Substitutions in a minibinder against a DUF2513 domain-containing protein

The target is a DUF2513 domain-containing protein from Gammaproteobacteria.

Target sequence: MADIHIADFYKDVARIFAQLYLSFPRKITLFVEDISGPDSPDEFGLHCTRFQSCFSTMIWLAETGYIHYESTIRQEALDQVTLSHKGFTVLYSRLDMEELSGIAVDADKELPPSVQETYASSIYLVRQALKSGSSHAIEQVVQTLLRK

Starting binder sequence: GRENMSPVERRVEDAEERAKRIREVLFKKLKKVGGDDPLAKKLYALMKKGAAYKEEALKVVKQLMRENPNSPKLKIYKLIKKLLNQDIF

Predicted starting complex, target first:
């Protein structure tokens, strides 16, 4: 069994990036449950581990410079969230053929009008990896982006 | 009211109401479990003051845990420690 918390981390990063790219440059409230799925709090109201890990991923993205936020809302959301300059630049960039060759994304579903281009948009690849549901594809795409 | 709130505003208010309900339960439990213990009264006062006193409240609850290692009270002190770290206060 691979490290499931790491697989969850990459899924959460991809979902956060997709959501914030859609809203960029507008600041939004980013709710943990919109990324991780429903919370399963215990009898005392403590957030489940999956929920807490997702919130931690959001904080990590801010600490490492991919997103900005102004405040937290009871560890259930970040308020006034946007992609940082670094985060947007990474997502807007295109991957070249060498980078694409290392990523296991089903490209035949993309069906671009032309495939003569030497690379594809990073945000497009994030969305395709999420659509595929493959943890491996999501990890490969996100790892490639985080290395840039 | 609430009928005029945006979906985002409603979700934020729901988070605050959830935190309030949890705090109310914890204050009742702390008062019951702590009794006349001066450290428990100190913890209660610090928690009432809110998030600015989180670090001092954590020190006090850790001391209560050290002084009550084999007590039924320990479950409540552990719960308070966890919820202080989740920004319930």
């Amino acid at each position: 069994m691979a490290d499931i918390h790491i697989a969850d981390f990459y899924k959460d990063v991809a979902r956060i990036f997709a959501q914030l790219y859609l809203s960029f440059p507008r600041k939004i409230t980013l709710f943990v449950e919109d990324i991780s799925g429903p919370d399963s709090p215990d009898e005392f109201g403590l957030h489940c581990t999956r929920f807490q890990s997702c919130f931690s991923t959001m904080i990590w993205l801010a600490e490492t410079g991919y997103i900005h936020y102004e405040s937290t809302i009871r560890q259930e959301a970040l308020d006034q969230v946007t992609l940082s300059h670094k985060g947007f630049t990474v997502l807007y960039s295109r991957l070249d053929m060498e980078e694409l060759s290392g990523i296991a994304v089903d490209a035949d579903k993309e069906l671009p009008p032309s495939v003569q281009e030497t690379y594809a948009s990073s945000i497009y690849l994030v969305r395709q990896a999420l659509k595929s549901g493959s943890s491996h594809a999501i990890e490969q795409v996100v790892q490639t982006l985080l290395r840039k | 009211g609430r009928e005029n709130m945006s979906p985002v505003e409603r979700r934020v208010e729901d988070a605050e109401e959830r935190a309030k309900r949890i705090r109310e339960v914890l204050f009742k439990k702390l008062k019951k479990v702590g009794g006349d213990d001066p450290l428990a009264k100190k913890l209660y006062a610090l928690m009432k003051k809110g998030a600015a006193y989180k670090e001092e409240a954590l020190k006090v609850v850790k001391q209560l845990m050290r002084e009550n290692p084999n007590s039924p009270k320990l479950k409540i002190y552990k719960l308070i420690k966890k919820l202080l770290n989740q920004d319930i206060f």

All structures and binding effects described here are computed predictions, and nothing has been measured.

Candidate 1. R11D + Q86F alters both the first and fourth helices of the starting binder. Arg11 rests on target Phe31 and forms a salt bridge with target Asp34, while Gln86 lies against target Leu46 and hydrogen-bonds to the backbone of target His47. The result is a large predicted loss, so the starting design stays. No bound arrangement can be modelled reliably. Aspartate may repel Asp34, and phenylalanine cannot supply glutamine's hydrogen bond, but their effects are not separable.

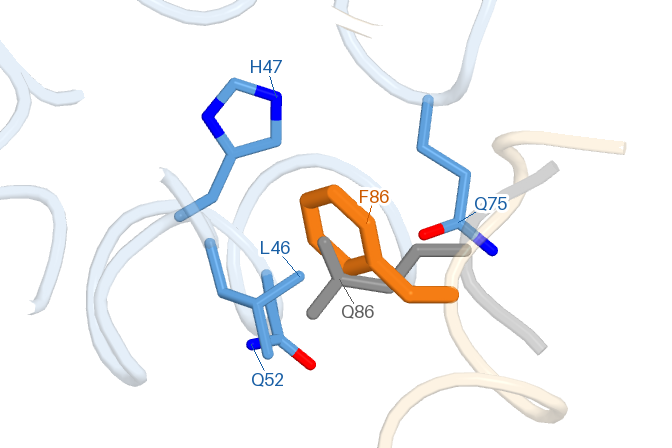
Q86F, with the old side chain in gray, the new one in orange, and target Leu46, His47, Gln52 and Gln75 in blue. Here and below, any dashes link polar atoms that lie close in one sampled model; the description keeps to bonds found in a majority of the models.

Candidate 2. L79V shortens a fourth-helix leucine that touches target Phe44 and Leu46. It brings a predicted gain and is carried forward. Val79 reaches only Phe44, which binder Lys75 and Ile76 now also meet. Binder Lys82 gains a salt bridge to target Asp42, although binder Arg18 gives up hydrogen bonds to target Gly45 and His47. The smaller side chain probably lets the helix settle more favorably against this target loop.

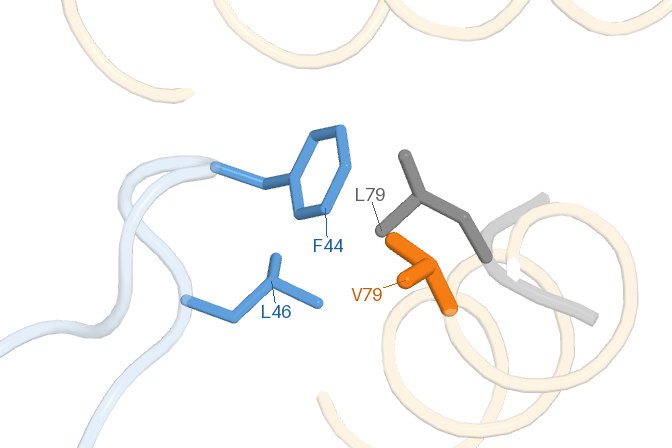
L79V beside target Phe44 and Leu46.

Candidate 3. K32E reverses the charge of a first-helix residue that has no lasting contact with the target. Predicted binding is essentially unchanged, and the substitution is not kept. Glu32 finds no steady partner either, which likely explains the indifference.

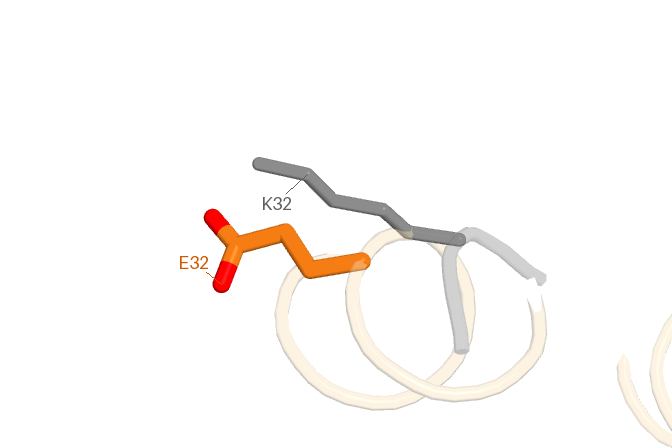
K32E, with no target residue near enough to be drawn.

Candidate 4. R11K + N85D replaces the arginine that engages target Phe31 and Asp34, along with a fourth-helix asparagine whose backbone hydrogen-bonds to target Gln75. A predicted loss follows, and both are set aside. Lys11 still touches Phe31 but pairs with target Glu33 instead of Asp34. Asp85 keeps its backbone bond, while binder Gln86 loses its own to Gln75. Either the relocated salt bridge or the missing bond could be responsible.

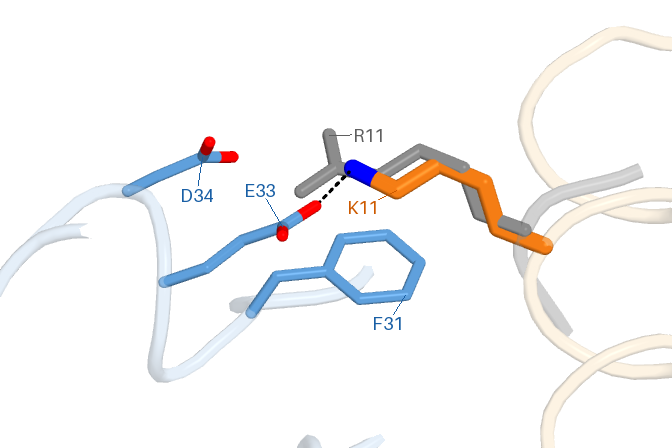
R11K near target Phe31, Glu33 and Asp34.

Candidate 5. R23K + N85L exchanges a first-helix arginine lying near the like charge of target Arg74, and the asparagine bonded to target Gln75. There is no appreciable predicted change, so neither is adopted. Lys23 has no steady contact, and Leu85 only grazes Gln75. Reduced repulsion might offset the lost backbone bond, or both may matter little.

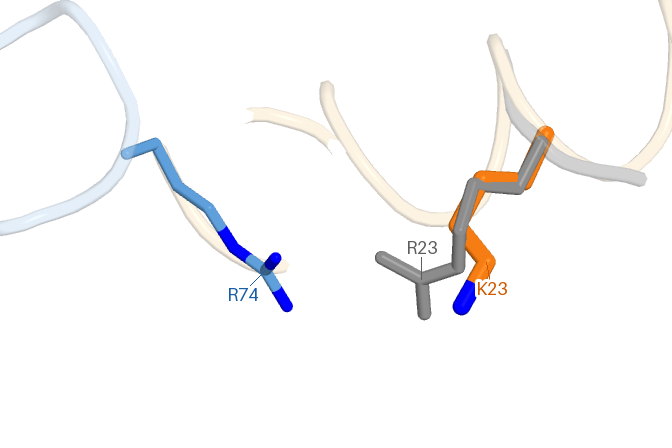
R23K and target Arg74.

Candidate 6. G1S adds a small polar side chain at the binder's amino terminus, where glycine makes no persistent target contact. The prediction stays level, and glycine is retained. Serine does not engage the target either, so it presumably has little to influence.

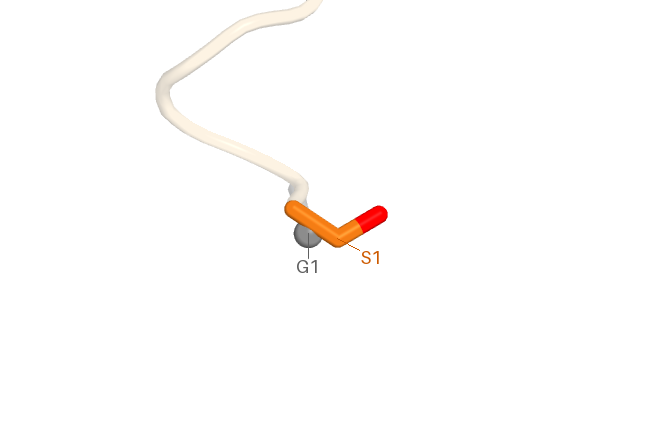
G1S, with no target residue within drawing range.

Candidate 7. V8I enlarges a residue early in the first helix that sits against target Thr29 and Phe31. Neither a gain nor a loss is predicted, and valine stays. Ile8 holds on to Phe31 but leaves Thr29, suggesting that the exact fit here is not critical.

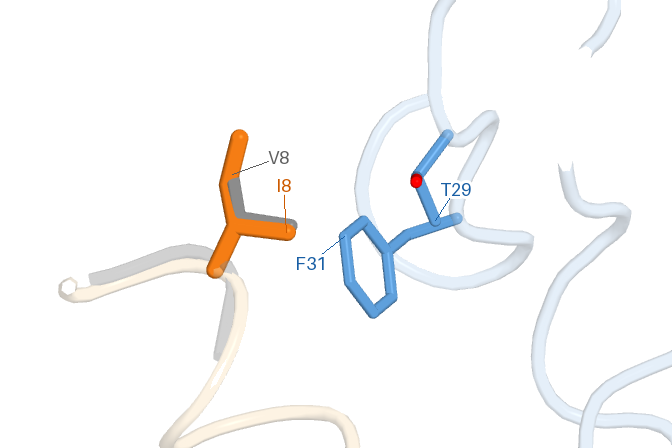
V8I next to target Thr29 and Phe31.

Candidate 8. A15Q + Q86Y puts larger side chains at both positions. In the best design so far, first-helix Ala15 touches target Glu76, and Gln86 nestles among target Leu46, His47 and Gln52, with hydrogen bonds to His47 and Gln75. The predicted loss is large, and the pair is dropped. No dependable complex is available to show new contacts. Like candidate 1, this one has an aromatic ring at position 86, which may crowd a site suited to glutamine, though neither isolates that change.

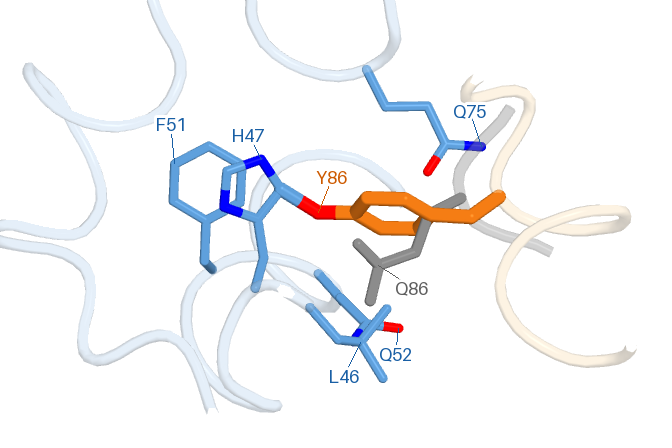
Q86Y among target Leu46, His47, Phe51, Gln52 and Gln75.

Candidate 9. R11M + R23Q neutralizes the arginine paired with target Asp34 and the one close to target Arg74. This gives a predicted loss and is not retained. Met11 covers target Phe31 without a salt bridge, binder Val8 slips off that ring, and Gln23 scarcely reaches Arg74. Binder Arg18 recovers its hydrogen bonds and Ala15 meets Arg74, but these additions may not make up for the missing charge pair.

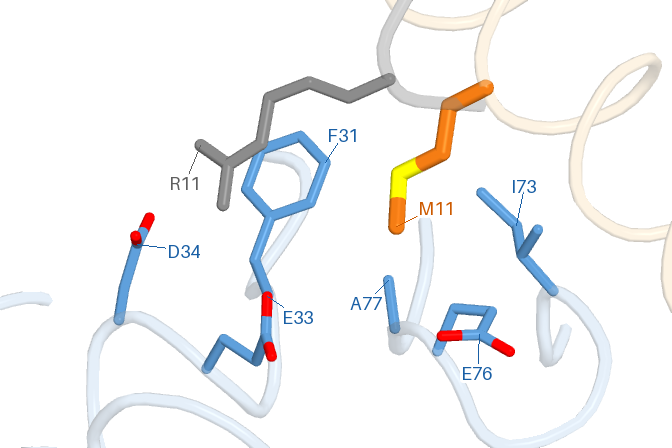
R11M with target Phe31, Glu33, Asp34, Ile73, Glu76 and Ala77.

Candidate 10. R23E + F89Y reverses the positive charge facing target Arg74 and changes the binder's last residue, whose backbone hydrogen-bonds to that same arginine. Predicted binding holds about steady, so neither is carried on. Glu23 turns the like-charge encounter into a salt bridge, but Tyr89 has no stable contact, and binder Ile22 separates from target Leu46. These changes may roughly cancel.

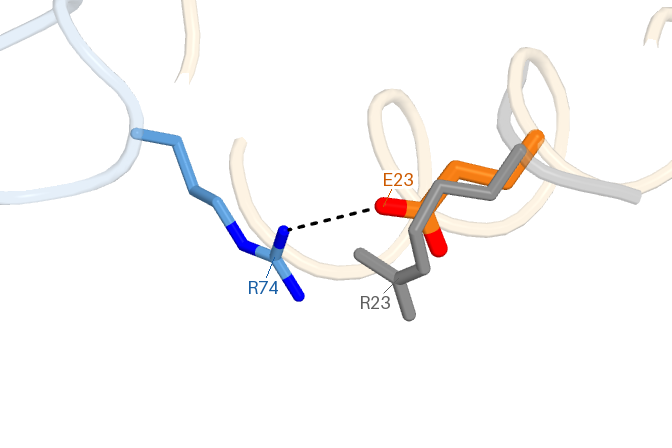
R23E beside target Arg74.

Candidate 11. A15V + L26N changes the first helix where alanine touches target Glu76 and leucine leans on target Phe44. With a predicted gain, this becomes the best design so far. Val15 spans target Ile73, Arg74 and Glu76, and Asn26 hydrogen-bonds to the Phe44 backbone. Binder Asp87 also gains hydrogen bonds to target Arg74 and Gln75. Valine plausibly fills space that alanine leaves empty, although the credit cannot be assigned to either substitution alone.

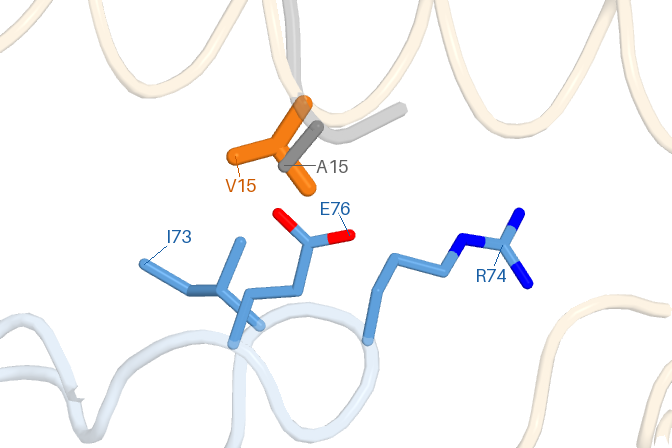
A15V with target Ile73, Arg74 and Glu76.

Candidate 12. D87G removes a side chain from the binder's terminal loop, where aspartate touches and hydrogen-bonds to target Gln75 while its backbone bonds to target Arg74. The outcome is a predicted loss, so Asp87 remains. Gly87 preserves only the backbone bond, and neighboring binder Ile88 loses its bond to Arg74. Lacking the Gln75 contact and made more flexible by glycine, the tail is probably held less firmly.

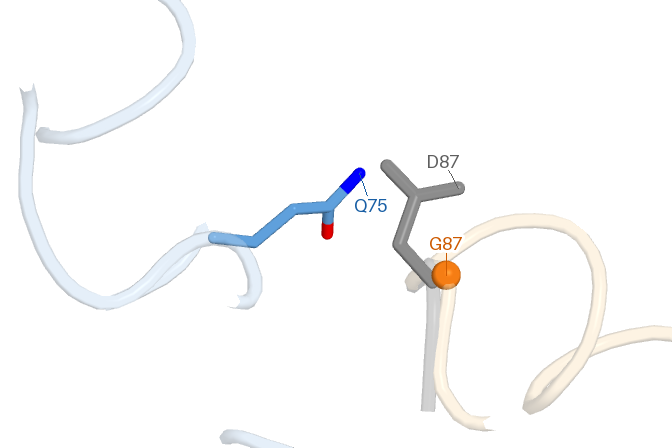
D87G near target Gln75.

Candidate 13. N26L + L83A returns leucine to the position where asparagine bonds to the backbone of target Phe44, and trims a fourth-helix leucine resting on target Leu46. The pair yields a predicted gain, and both are kept. Leu26 and binder Val25 now lie against Phe44, Ala83 still reaches Leu46, and binder Ile22 rejoins it. Binder Lys75 trades its Phe44 contact for a salt bridge with target Glu43. Less bulk at position 83 may let the target loop seat better, though the restored leucine could also contribute.

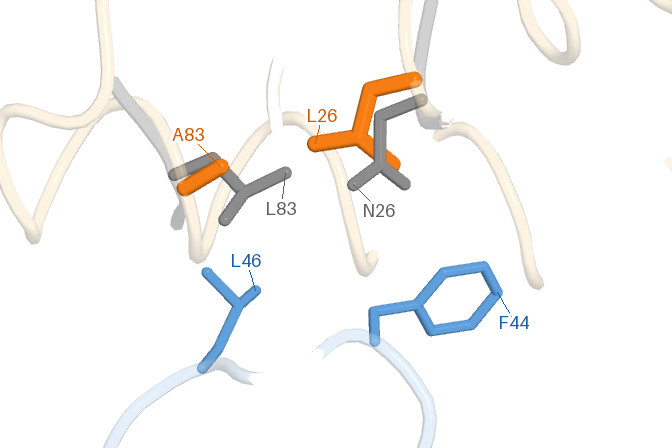
N26L + L83A beside target Phe44 and Leu46.

Candidate 14. R23Y + F89D replaces the arginine near target Arg74 and the terminal phenylalanine, which now only brushes that residue. A loss is predicted, and the pair is discarded. Tyr23 has no steady partner, Asp89 makes a backbone hydrogen bond to Arg74, and binder Val25 leaves target Phe44. These contacts do not clearly explain the result.

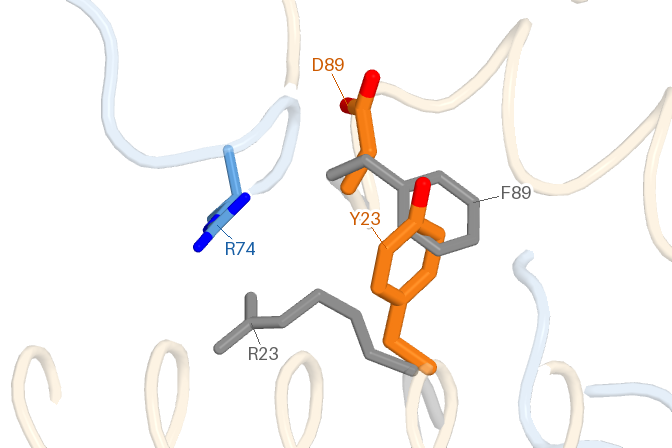
R23Y + F89D with target Arg74.

Candidate 15. I22W + F89W introduces tryptophan where first-helix Ile22 fits against target Gly45 and Leu46, and where Phe89 skims target Arg74. It too shows a predicted loss and goes no further. Trp22 lies across target Glu43, Phe44 and Gly45, and the Trp89 backbone bonds to Arg74. Binder Lys75 loses its salt bridge, and binder Val25 its contact with Phe44, so the bulky ring at position 22 may disturb its neighbors' fit.

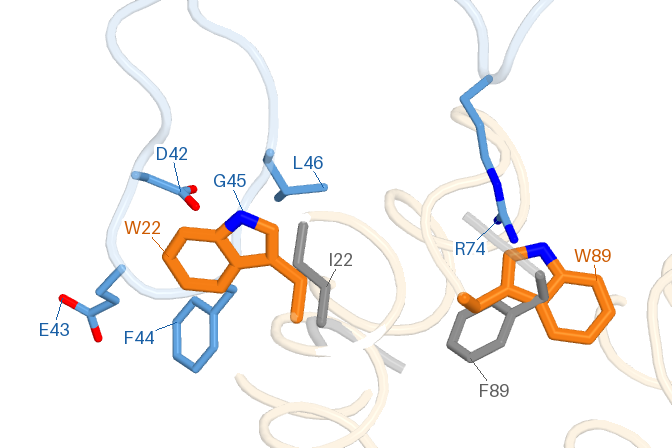
I22W + F89W with target Asp42 through Leu46 and Arg74.

Candidate 16. R11I + K82I swaps charged residues for branched hydrophobic ones. Arg11 engages target Phe31 and Asp34, while fourth-helix Lys82 lies along target Leu46 and pairs with target Asp42. A large predicted loss rules the pair out. The isoleucines still touch Phe31 and Leu46, but both salt bridges vanish, and binder Val8 lifts off target Thr29 and Phe31. Nonpolar contact alone apparently cannot replace side chains that both pack and carry a complementary charge.

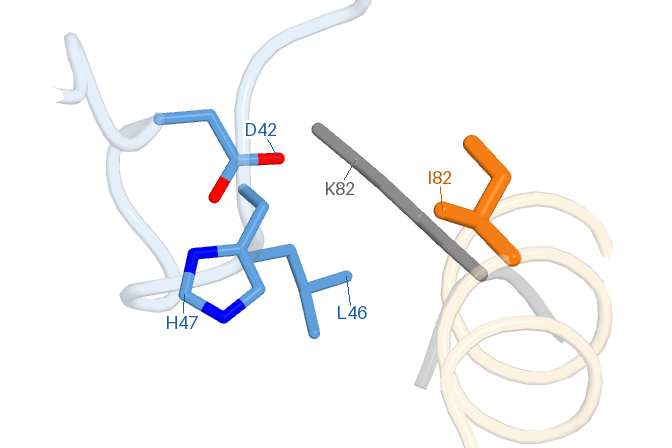
K82I near target Asp42, Leu46 and His47.

Candidate 17. I22F + V25I enlarges the first-helix isoleucine on target Gly45 and Leu46 and the valine on target Phe44. Against the best design so far this is a predicted loss, and neither is kept. Phe22 extends to Phe44, but binder Ile25 and Leu26 no longer hold that ring. Binder Lys82 also loses its salt bridge, and Ala83 its target contact. As with tryptophan, an aromatic residue at position 22 may displace more than it adds.

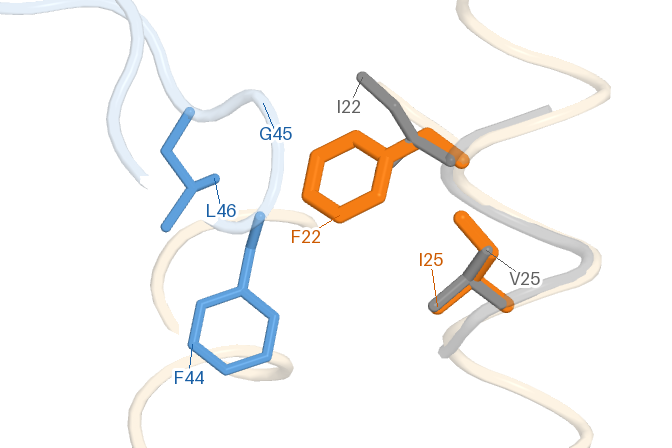
I22F + V25I beside target Phe44, Gly45 and Leu46.

Candidate 18. V8D + D14E puts an acid in place of the valine touching target Thr29 and Phe31, and lengthens a first-helix aspartate with no regular target contact. The predicted effect is neutral, and the pair is not adopted. Asp8 meets the same residues as valine, while Glu14 remains unengaged. Position 8 again appears tolerant.

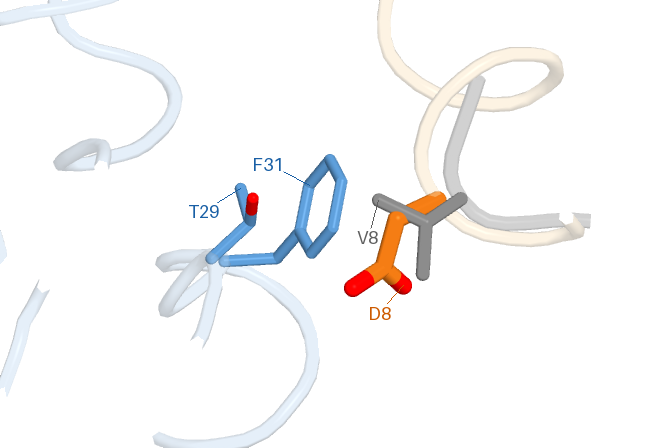
V8D next to target Thr29 and Phe31.

The best design overall is candidate 13, which differs from the start by A15V + L79V + L83A, with position 26 back at leucine. It represents a large predicted gain over the starting binder, and its interface is modelled with confidence.

Final binder sequence: GRENMSPVERRVEDVEERAKRIREVLFKKLKKVGGDDPLAKKLYALMKKGAAYKEEALKVVKQLMRENPNSPKLKIYKVIKKALNQDIF

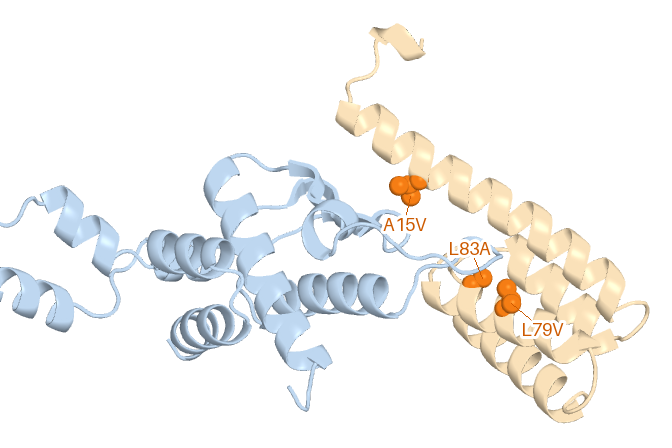
The final complex, with the target in pale blue, the binder in pale orange, and the side chains that differ from the start as orange spheres.

The predictions favor a binder that cradles the target loop from Asp42 to His47 with aliphatic side chains of modest size. Binder Val25, Leu26 and Val79 meet target Phe44, while binder Ile22 and Ala83 meet target Leu46. On the target's neighboring surface, binder Val12 and Val15 cover Ile73. Positive charges complement the surrounding acids: binder Arg11, Lys75 and Lys82 pair with target Asp34, Glu43 and Asp42, respectively. Polar contacts complete the site, with binder Gln86 bonding to the target His47 backbone, binder Asp87 to target Gln75, and binder Glu16 and the tail's backbone engaging target Arg74.

The same predictions disfavor glycine at binder position 87. On the evidence of paired substitutions, they also argue against aromatic residues at positions 22 and 86, replacing Arg11, and removing the charge of Lys82. Binder positions 1, 8, 14 and 32 tolerate the changes tried, and no candidate that removes the like charge at position 23 produces a predicted gain.